# Reading a minibinder's interface with glutaredoxin

Target, a glutaredoxin from Gammaproteobacteria: MFDSWFNSPKTSVTEVTRTPEEQARVDAATATLALYQYDSCMFCARVRRAIAALKLDIEIRDVMMNRDHYRDLMTFGGSTTVPCLRIGKDDDPARSEWMYESADIVAYLERRFGAGATG

Starting minibinder: DYIEMIADLIGNEIAQMGKENPEASEEEALEVYMEMAKGYPKSMRRMIRRLFRIEFRRYMRRLRRKLQQ

The predicted pose of the binder on its target:
């Protein structure tokens, strides 16, 4: 039962290995990302697993426990559906990209930070 | 209010679950959802469970009406 809900080929990613210098560049690049999500969302969990496999340090913004995050998601993202990846600066959310759909988010992260990617 | 926010989030999750697994029963979907909610306080888990059942039944009623058109 649970296996069919968690095992999606569209969100499966290969674990990466990096030098400390490569990891530092990745961590600098992820500083402008935030994942709007909540713990009991299984589609959010798919993105969190990809983040772990890619060894990314992305800020997690819980929309169920934080009313301000929920409001920002609606106001700037245009939908309260999660997961949603905010791409851009926190102090200019109107100019940020708000990416929905767990499969699209994972594809973006793998493309940008996966094995062989330049960041 | 806070209850309405949580119901909205749960309703959005149920719609996504239904698109992926249209054959899932309420109890199957609830079991998956509550397994993911283990980290929340007990009082919050009770509220989430109740709201999930309400929102799932609303979703199923809407879906049934659409399929009969």
């Amino acid at each position: 039962m649970f296996d069919s809900w968690f095992n999606s080929p569209k969100t499966s990613v290969t674990e990466v290995t990096r030098t400390p210098e490569e990891q530092a560049r990745v961590d600098a690049a992820t500083a402008t990302l935030a994942l709007y999500q909540y713990d009991s969302c299984m589609f959010c969990a798919r993105v969190r697993r990809a983040i772990a496999a890619l060894k990314l340090d992305i800020e997690i913004r819980d929309v169920m426990m934080n009313r301000d995050h929920y409001r920002d998601l609606m106001t700037f993202g245009g939908s309260t559906t999660v997961p949603c990846l905010r791409i851009g600066k926190d102090d200019d959310p109107a100019r940020s990209e708000w990416m929905y759909e767990s499969a699209d988010i994972v594809a973006y992260l793998e493309r940008r930070f996966g094995a062989g990617a330049t960041g | 209010d806070y209850i309405e926010m949580i119901a909205d989030l749960i309703g959005n999750e149920i719609a996504q679950m239904g698109k992926e697994n249209p054959e899932a029963s309420e109890e199957e979907a609830l079991e998956v959802y509550m397994e993911m909610a283990k980290g929340y306080p007990k009082s919050m888990r009770r509220m989430i469970r109740r709201l999930f059942r309400i929102e799932f039944r609303r979703y199923m009623r809407r879906l049934r009406r659409k399929l009969q058109q």

On the target, the site includes an aromatic patch (Phe2, Trp5, Phe6), the stretch from Tyr38 to Arg46, a surface formed by Val63, Met64, Arg67 and Tyr70, and the loop from Thr80 to Pro83. The 69-residue binder has three helices and meets the site mainly through the first two. All structures and binding effects here are computed predictions, not measurements.

## Round 1: M17R

Predicted binding with M17R worsens sharply. The binder's Met17, in helix 1, nestles against target Trp5, Met42 and Phe43. Arginine hydrogen-bonds to the backbone of Ser4 and Trp5 but loses Phe43, and its charge probably suits this greasy pocket poorly.

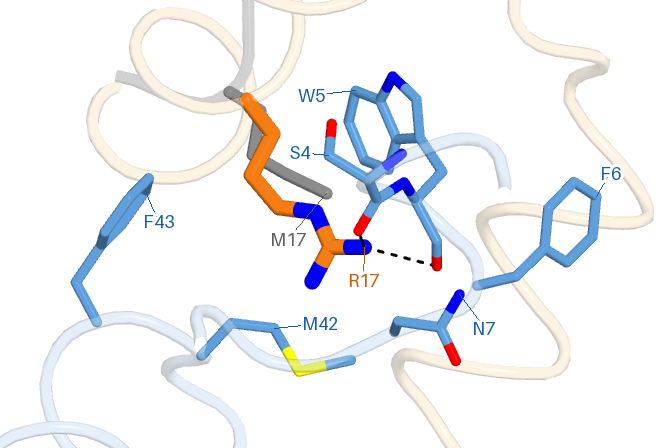
M17R beside target Trp5, Met42 and Phe43, with the old side chain gray, the new one orange and target residues blue. Each close-up shows one of several predicted models, with close polar atoms joined by dashes; the text follows the consensus of the predictions, so the two can differ.

## Round 2: M17A

As a result of M17A, much predicted affinity is lost. Alanine still touches target Trp5 and Phe43 but cannot reach Met42. Taken with round 1, this suggests the pocket needs nonpolar bulk, so Met17 stays.

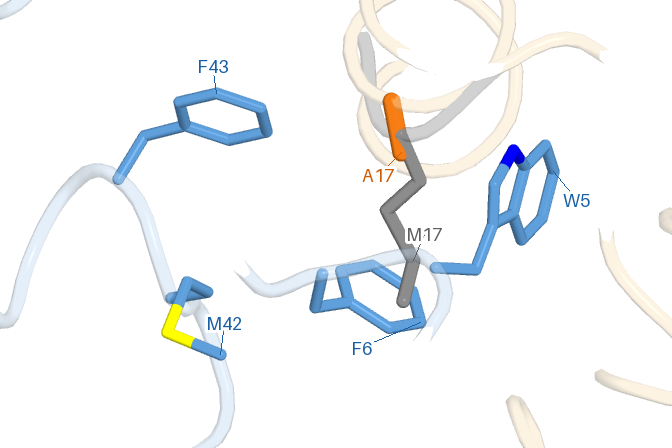
M17A with target Trp5, Met42 and Phe43.

## Round 3: E20R

The E20R variant is predicted to bind much worse. In helix 1, the binder's Glu20 forms a salt bridge with target Arg46. Arginine keeps the contact with target Phe43 but loses the bridge. Either that loss or repulsion between like charges could be responsible.

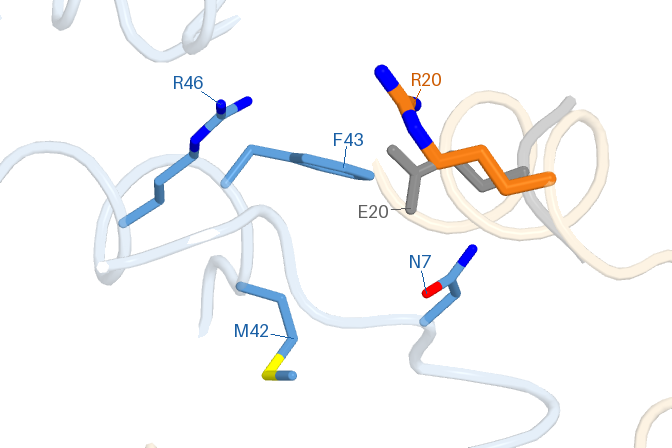
E20R with target Phe43 and Arg46.

## Round 4: Y2D

Modelled binding with Y2D improves. Near the binder's N-terminus, Tyr2 hydrogen-bonds to the backbone of target Met64. Aspartate trades this for a salt bridge with target Arg67, and the charge pairing plausibly explains the gain. Y2D enters the working design.

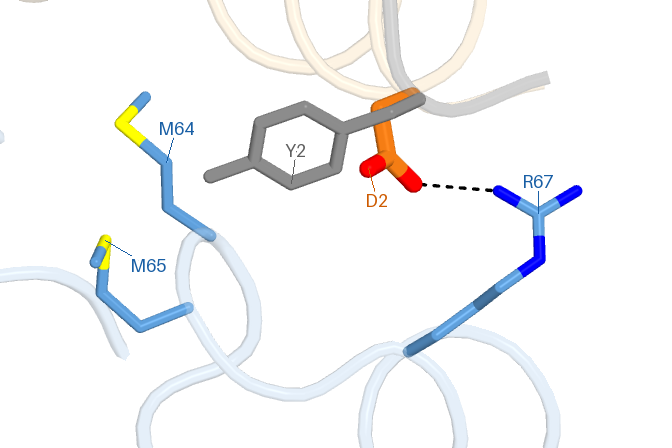
Y2D with target Met64 and Arg67.

## Round 5: E28F

With E28F, predicted affinity is lost. The binder's Glu28, in helix 2, rests against target Met1, whereas phenylalanine lies against Phe2. Pairing aromatic rings sounds attractive, and the contacts do not explain the decline.

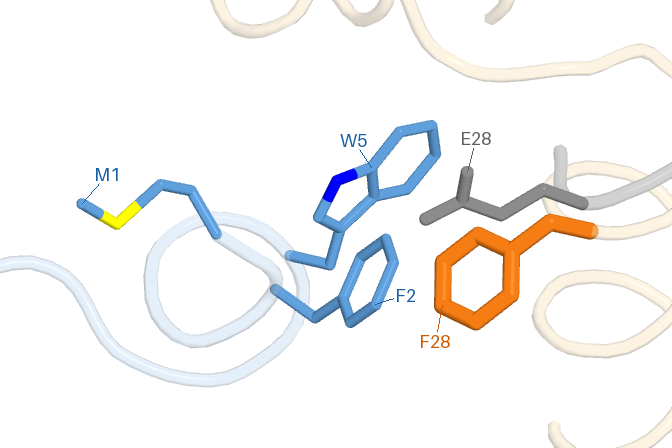
E28F with target Met1 and Phe2.

## Round 6: E28L

So here's the deal with E28L: it is predicted to bind worse. Leucine touches both target Met1 and Phe2, while binder Met17 loses target Phe43, and binder Asn21 and Val32 lose Trp5. Both hydrophobic replacements fall short, hinting that this position prefers a polar residue. Glu28 remains.

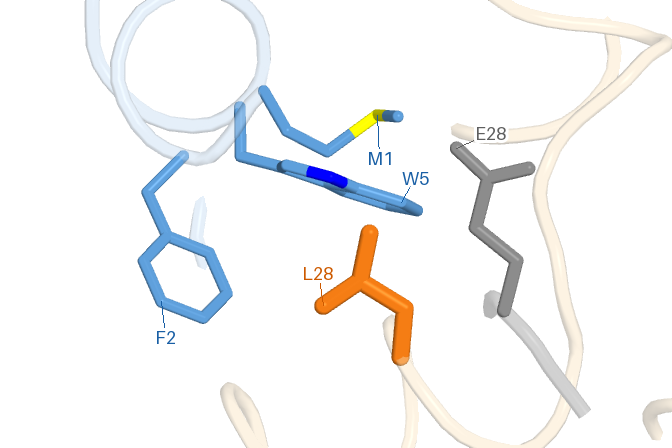
E28L with target Met1, Phe2 and Trp5.

## Round 7: E13P

Predicted binding with E13P falls steeply. From helix 1, the binder's Glu13 hydrogen-bonds to target Tyr38 and the Met42 backbone, and lies against Cys41 and Phe43. Proline keeps only the packing. It may also distort the helix, since binder Asn12 and Gln16 lose their bonds to target Thr80 and Val82.

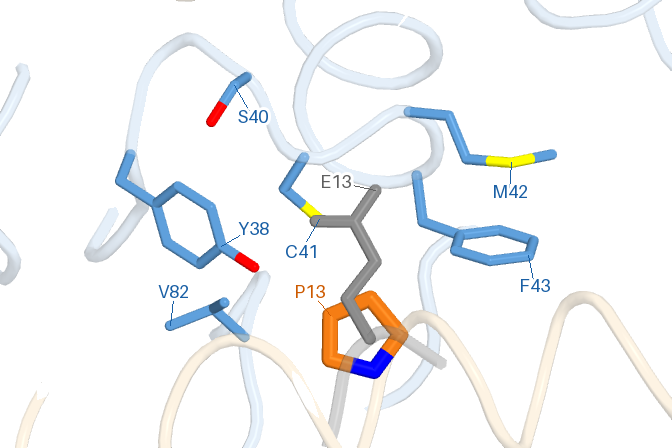
E13P with target Tyr38, Cys41, Met42 and Phe43.

## Round 8: Q16L

Q16L brings a large loss of computed affinity. The binder's Gln16, in helix 1, leans on target Phe43 and hydrogen-bonds to the Val82 backbone. Leucine preserves the Phe43 contact but has no polar group for that bond. Binder Asn12 also loses its bond to the target's Thr80 backbone, so the amide probably helps anchor the helix on this loop.

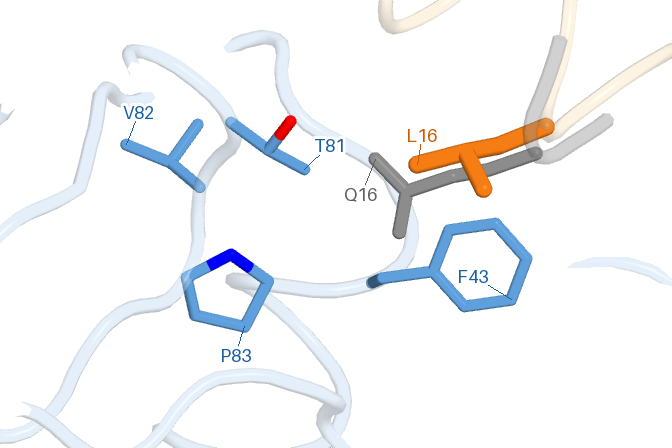
Q16L with target Phe43, Thr81 and Val82.

## Round 9: A37Y

The A37Y variant is expected to bind better. In helix 2, the binder's Ala37 only grazes target Ser40, while tyrosine lies against it and hydrogen-bonds to it. That added reach seems to outweigh lost contacts, including those of binder Tyr40 and Met44 with target Met64. The working design now carries Y2D/A37Y.

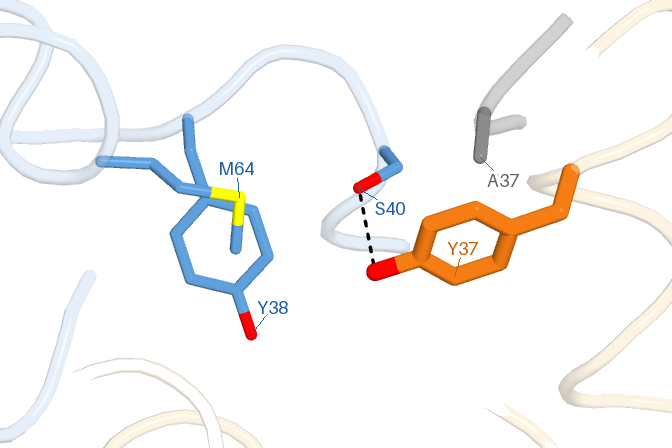
A37Y with target Tyr38, Ser40 and Met64.

## Round 10: L9D

Modelled binding with L9D worsens greatly. The binder's Leu9, in helix 1, sits among target Tyr38, Val63, Met64 and Tyr70. Aspartate keeps only Tyr38, adding a hydrogen bond to it, and binder Asp2 and Asp8 lose their polar contacts. A charge in this hydrophobic pocket is probably costly.

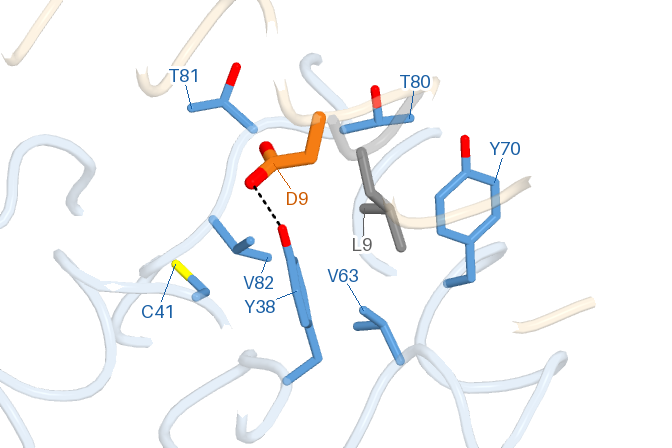
L9D with target Tyr38, Val63 and Tyr70.

## Round 11: E13D

As a result of E13D, predicted affinity is neither gained nor lost. The shorter acid keeps the hydrogen bond to target Tyr38 but gives up Cys41, Met42 and Phe43. Set beside proline, this suggests that the Tyr38 bond, an intact helix, or both matter more than length. The working design keeps Glu13.

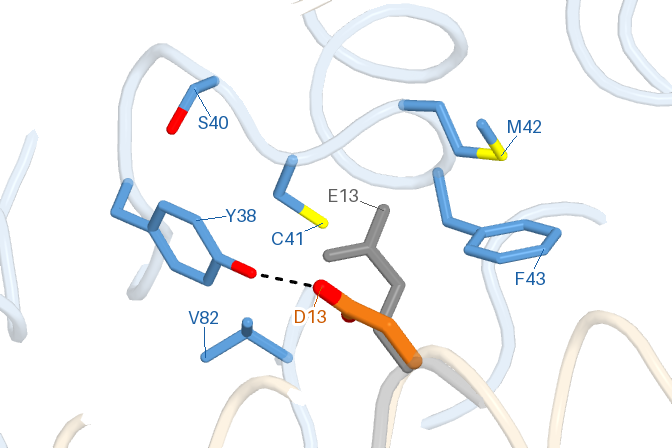
E13D with target Tyr38, Cys41, Met42 and Phe43.

## Round 12: A24G

The A24G variant is predicted to bind about the same. The binder's Ala24, in the loop after helix 1, touches target Trp5, and glycine scarcely does. The methyl group apparently contributes little, and the change is not carried forward.

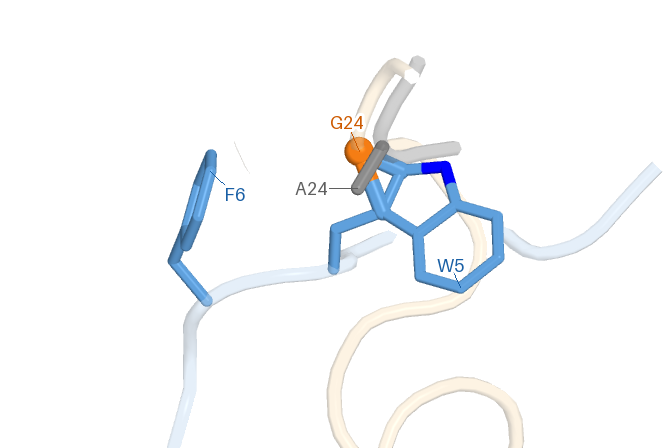
A24G with target Trp5 and Phe6.

## Round 13: K19R

Computed binding with K19R holds. The binder's Lys19, in helix 1, forms a salt bridge with target Glu101, and so does arginine. Either positive side chain seems to serve, and lysine stays.

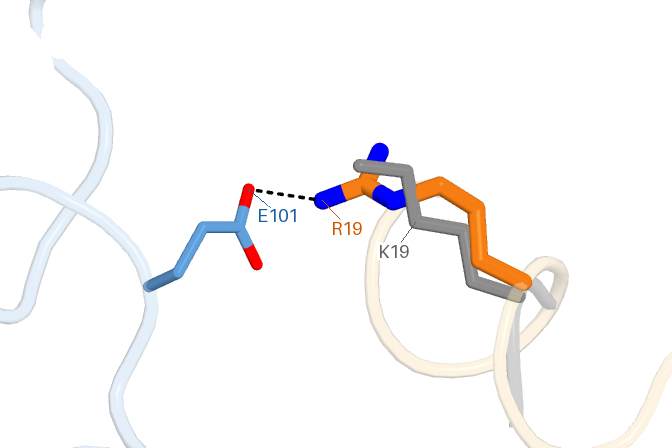
K19R with target Glu101.

## Round 14: E20P

With E20P, predicted affinity drops heavily. Proline gives up the bridge to target Arg46 and only brushes Trp5, while binder Lys19 loses target Glu101. Lacking a backbone NH, proline may disturb the end of helix 1 and displace its neighbours.

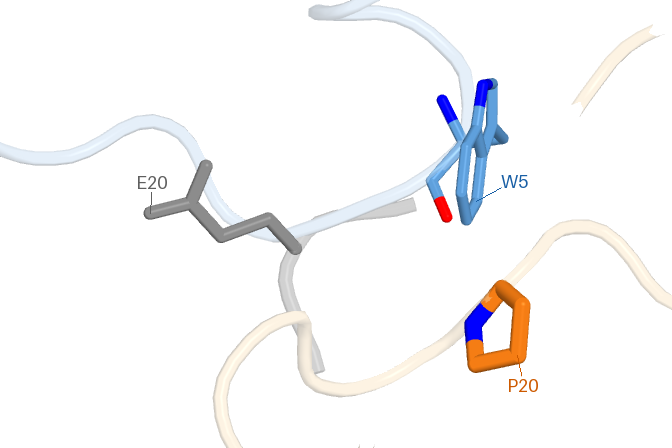
E20P with target Trp5, the old binder laid onto the new pose.

## Round 15: E35M

The E35M variant is expected to bind about equally well. The binder's Glu35, in helix 2, lies against target Phe2 and Phe6, and methionine does likewise. The contact probably relies on the carbon chain both offer. Glu35 is retained.

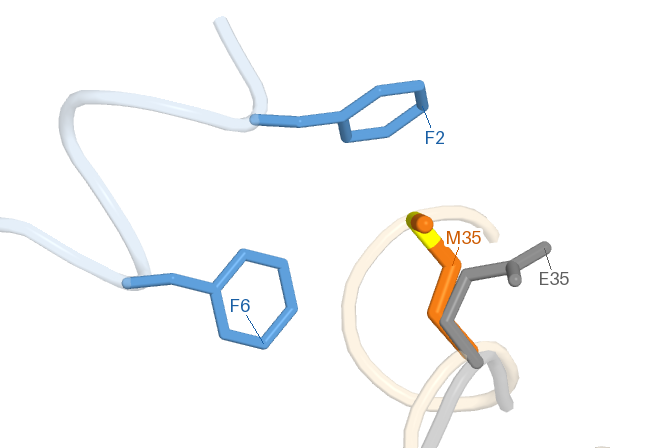
E35M with target Phe2 and Phe6.

## Round 16: I54R

Predicted binding with I54R stays level. Binder position 54, in helix 3, makes no lasting contact with the target as either residue, which likely explains the indifference. The working design is unchanged.

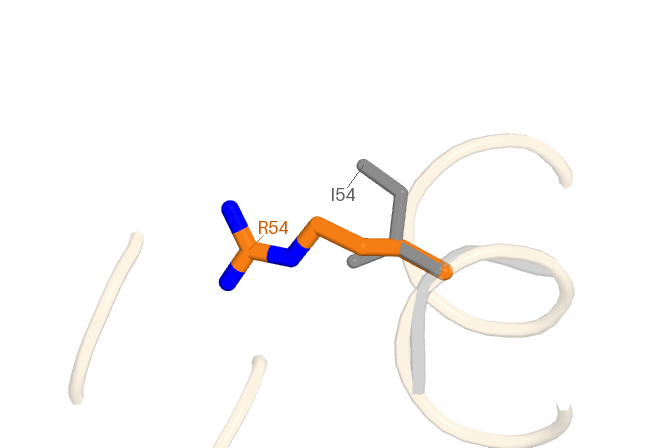
I54R, with no target residue close enough to draw.

## Round 17: E35Y

E35Y leaves modelled affinity about where it was. Tyrosine keeps target Phe6 but loses Phe2. Since acidic, aliphatic and aromatic side chains perform alike, this binder position looks permissive, and Glu35 again stays.

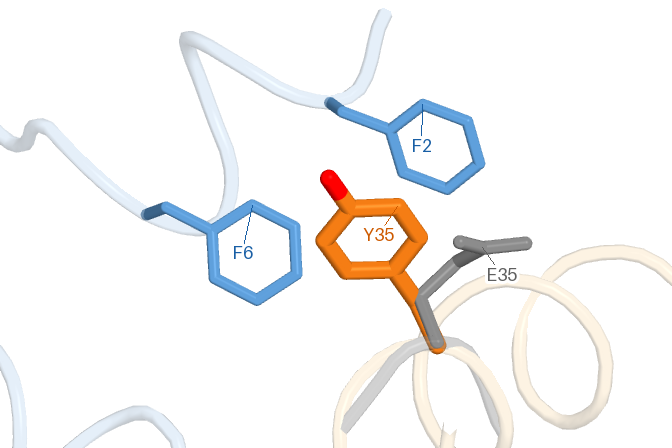
E35Y with target Phe2 and Phe6.

## Round 18: L9S

The L9S variant is predicted to bind worse. Serine touches target Tyr38 but leaves Val63, Met64 and Tyr70 uncovered. The decline is milder than with aspartate, consistent with one cost for vacating the pocket and another for putting a charge in it.

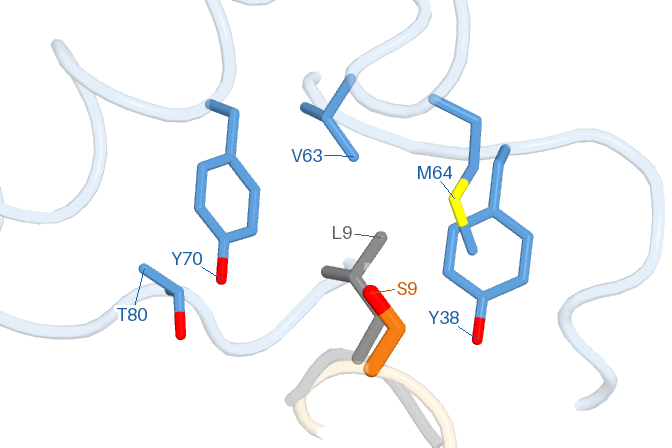
L9S with target Tyr38, Val63, Met64 and Tyr70.

## Round 19: E20I

Computed binding with E20I holds. Isoleucine loses the salt bridge to target Arg46 but settles against Trp5, Phe6 and Phe43. The bridge therefore looks replaceable by packing, and arginine and proline probably suffer from their own charge and geometry. The substitution is not adopted.

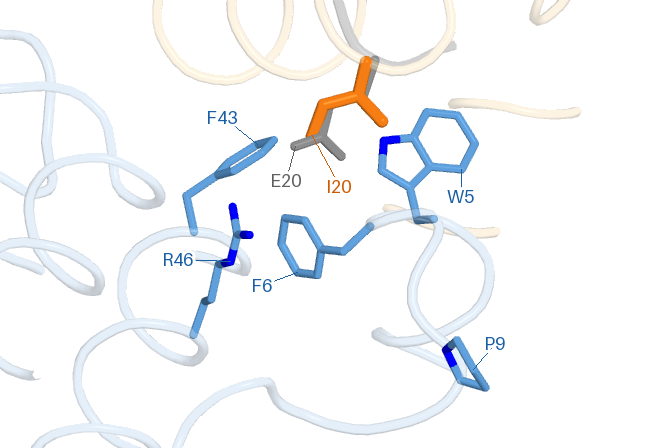
E20I with target Trp5, Phe6, Phe43 and Arg46.

## The final design

The best design overall carries Y2D/A37Y. It is predicted to bind far better than the start, with a confidently modelled interface.

Final sequence: DDIEMIADLIGNEIAQMGKENPEASEEEALEVYMEMYKGYPKSMRRMIRRLFRIEFRRYMRRLRRKLQQ

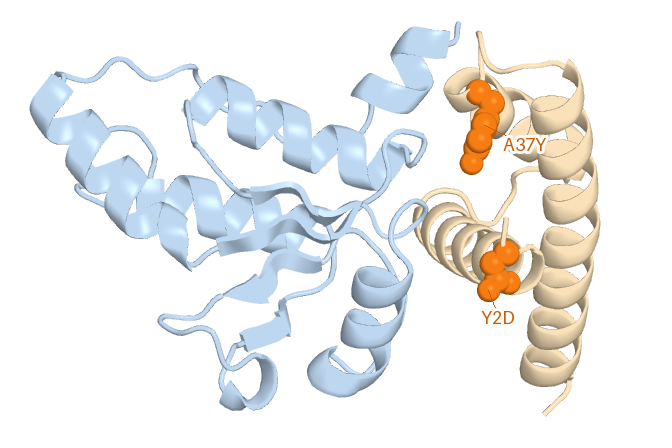
The final complex, with the target pale blue, the binder pale orange and the side chains that differ from the start as orange spheres.

## What this target wants

The predictions favor a binder whose first helix fills both hydrophobic pockets with sizeable nonpolar side chains: Leu9 against target Tyr38, Val63, Met64 and Tyr70, and Met17 against target Trp5, Met42 and Phe43. Between them, they favor an acid at binder position 13 for target Tyr38, and Gln16 for the target's Val82 backbone. Binder Asp8 and Asn12 also bond to target Thr80, though neither is tested directly.

Further out, the modelled gains come from an aspartate at binder position 2, facing target Arg67, and a tyrosine at 37, reaching target Ser40. Binder position 20 accepts glutamate or isoleucine, and 19 accepts lysine or arginine. Positions 24, 35 and 54 tolerate the changes tried.

The predictions argue against small or charged residues at binder positions 9 and 17, proline at 13 or 20, leucine at 16, arginine at 20, and bulky hydrophobic residues at 28.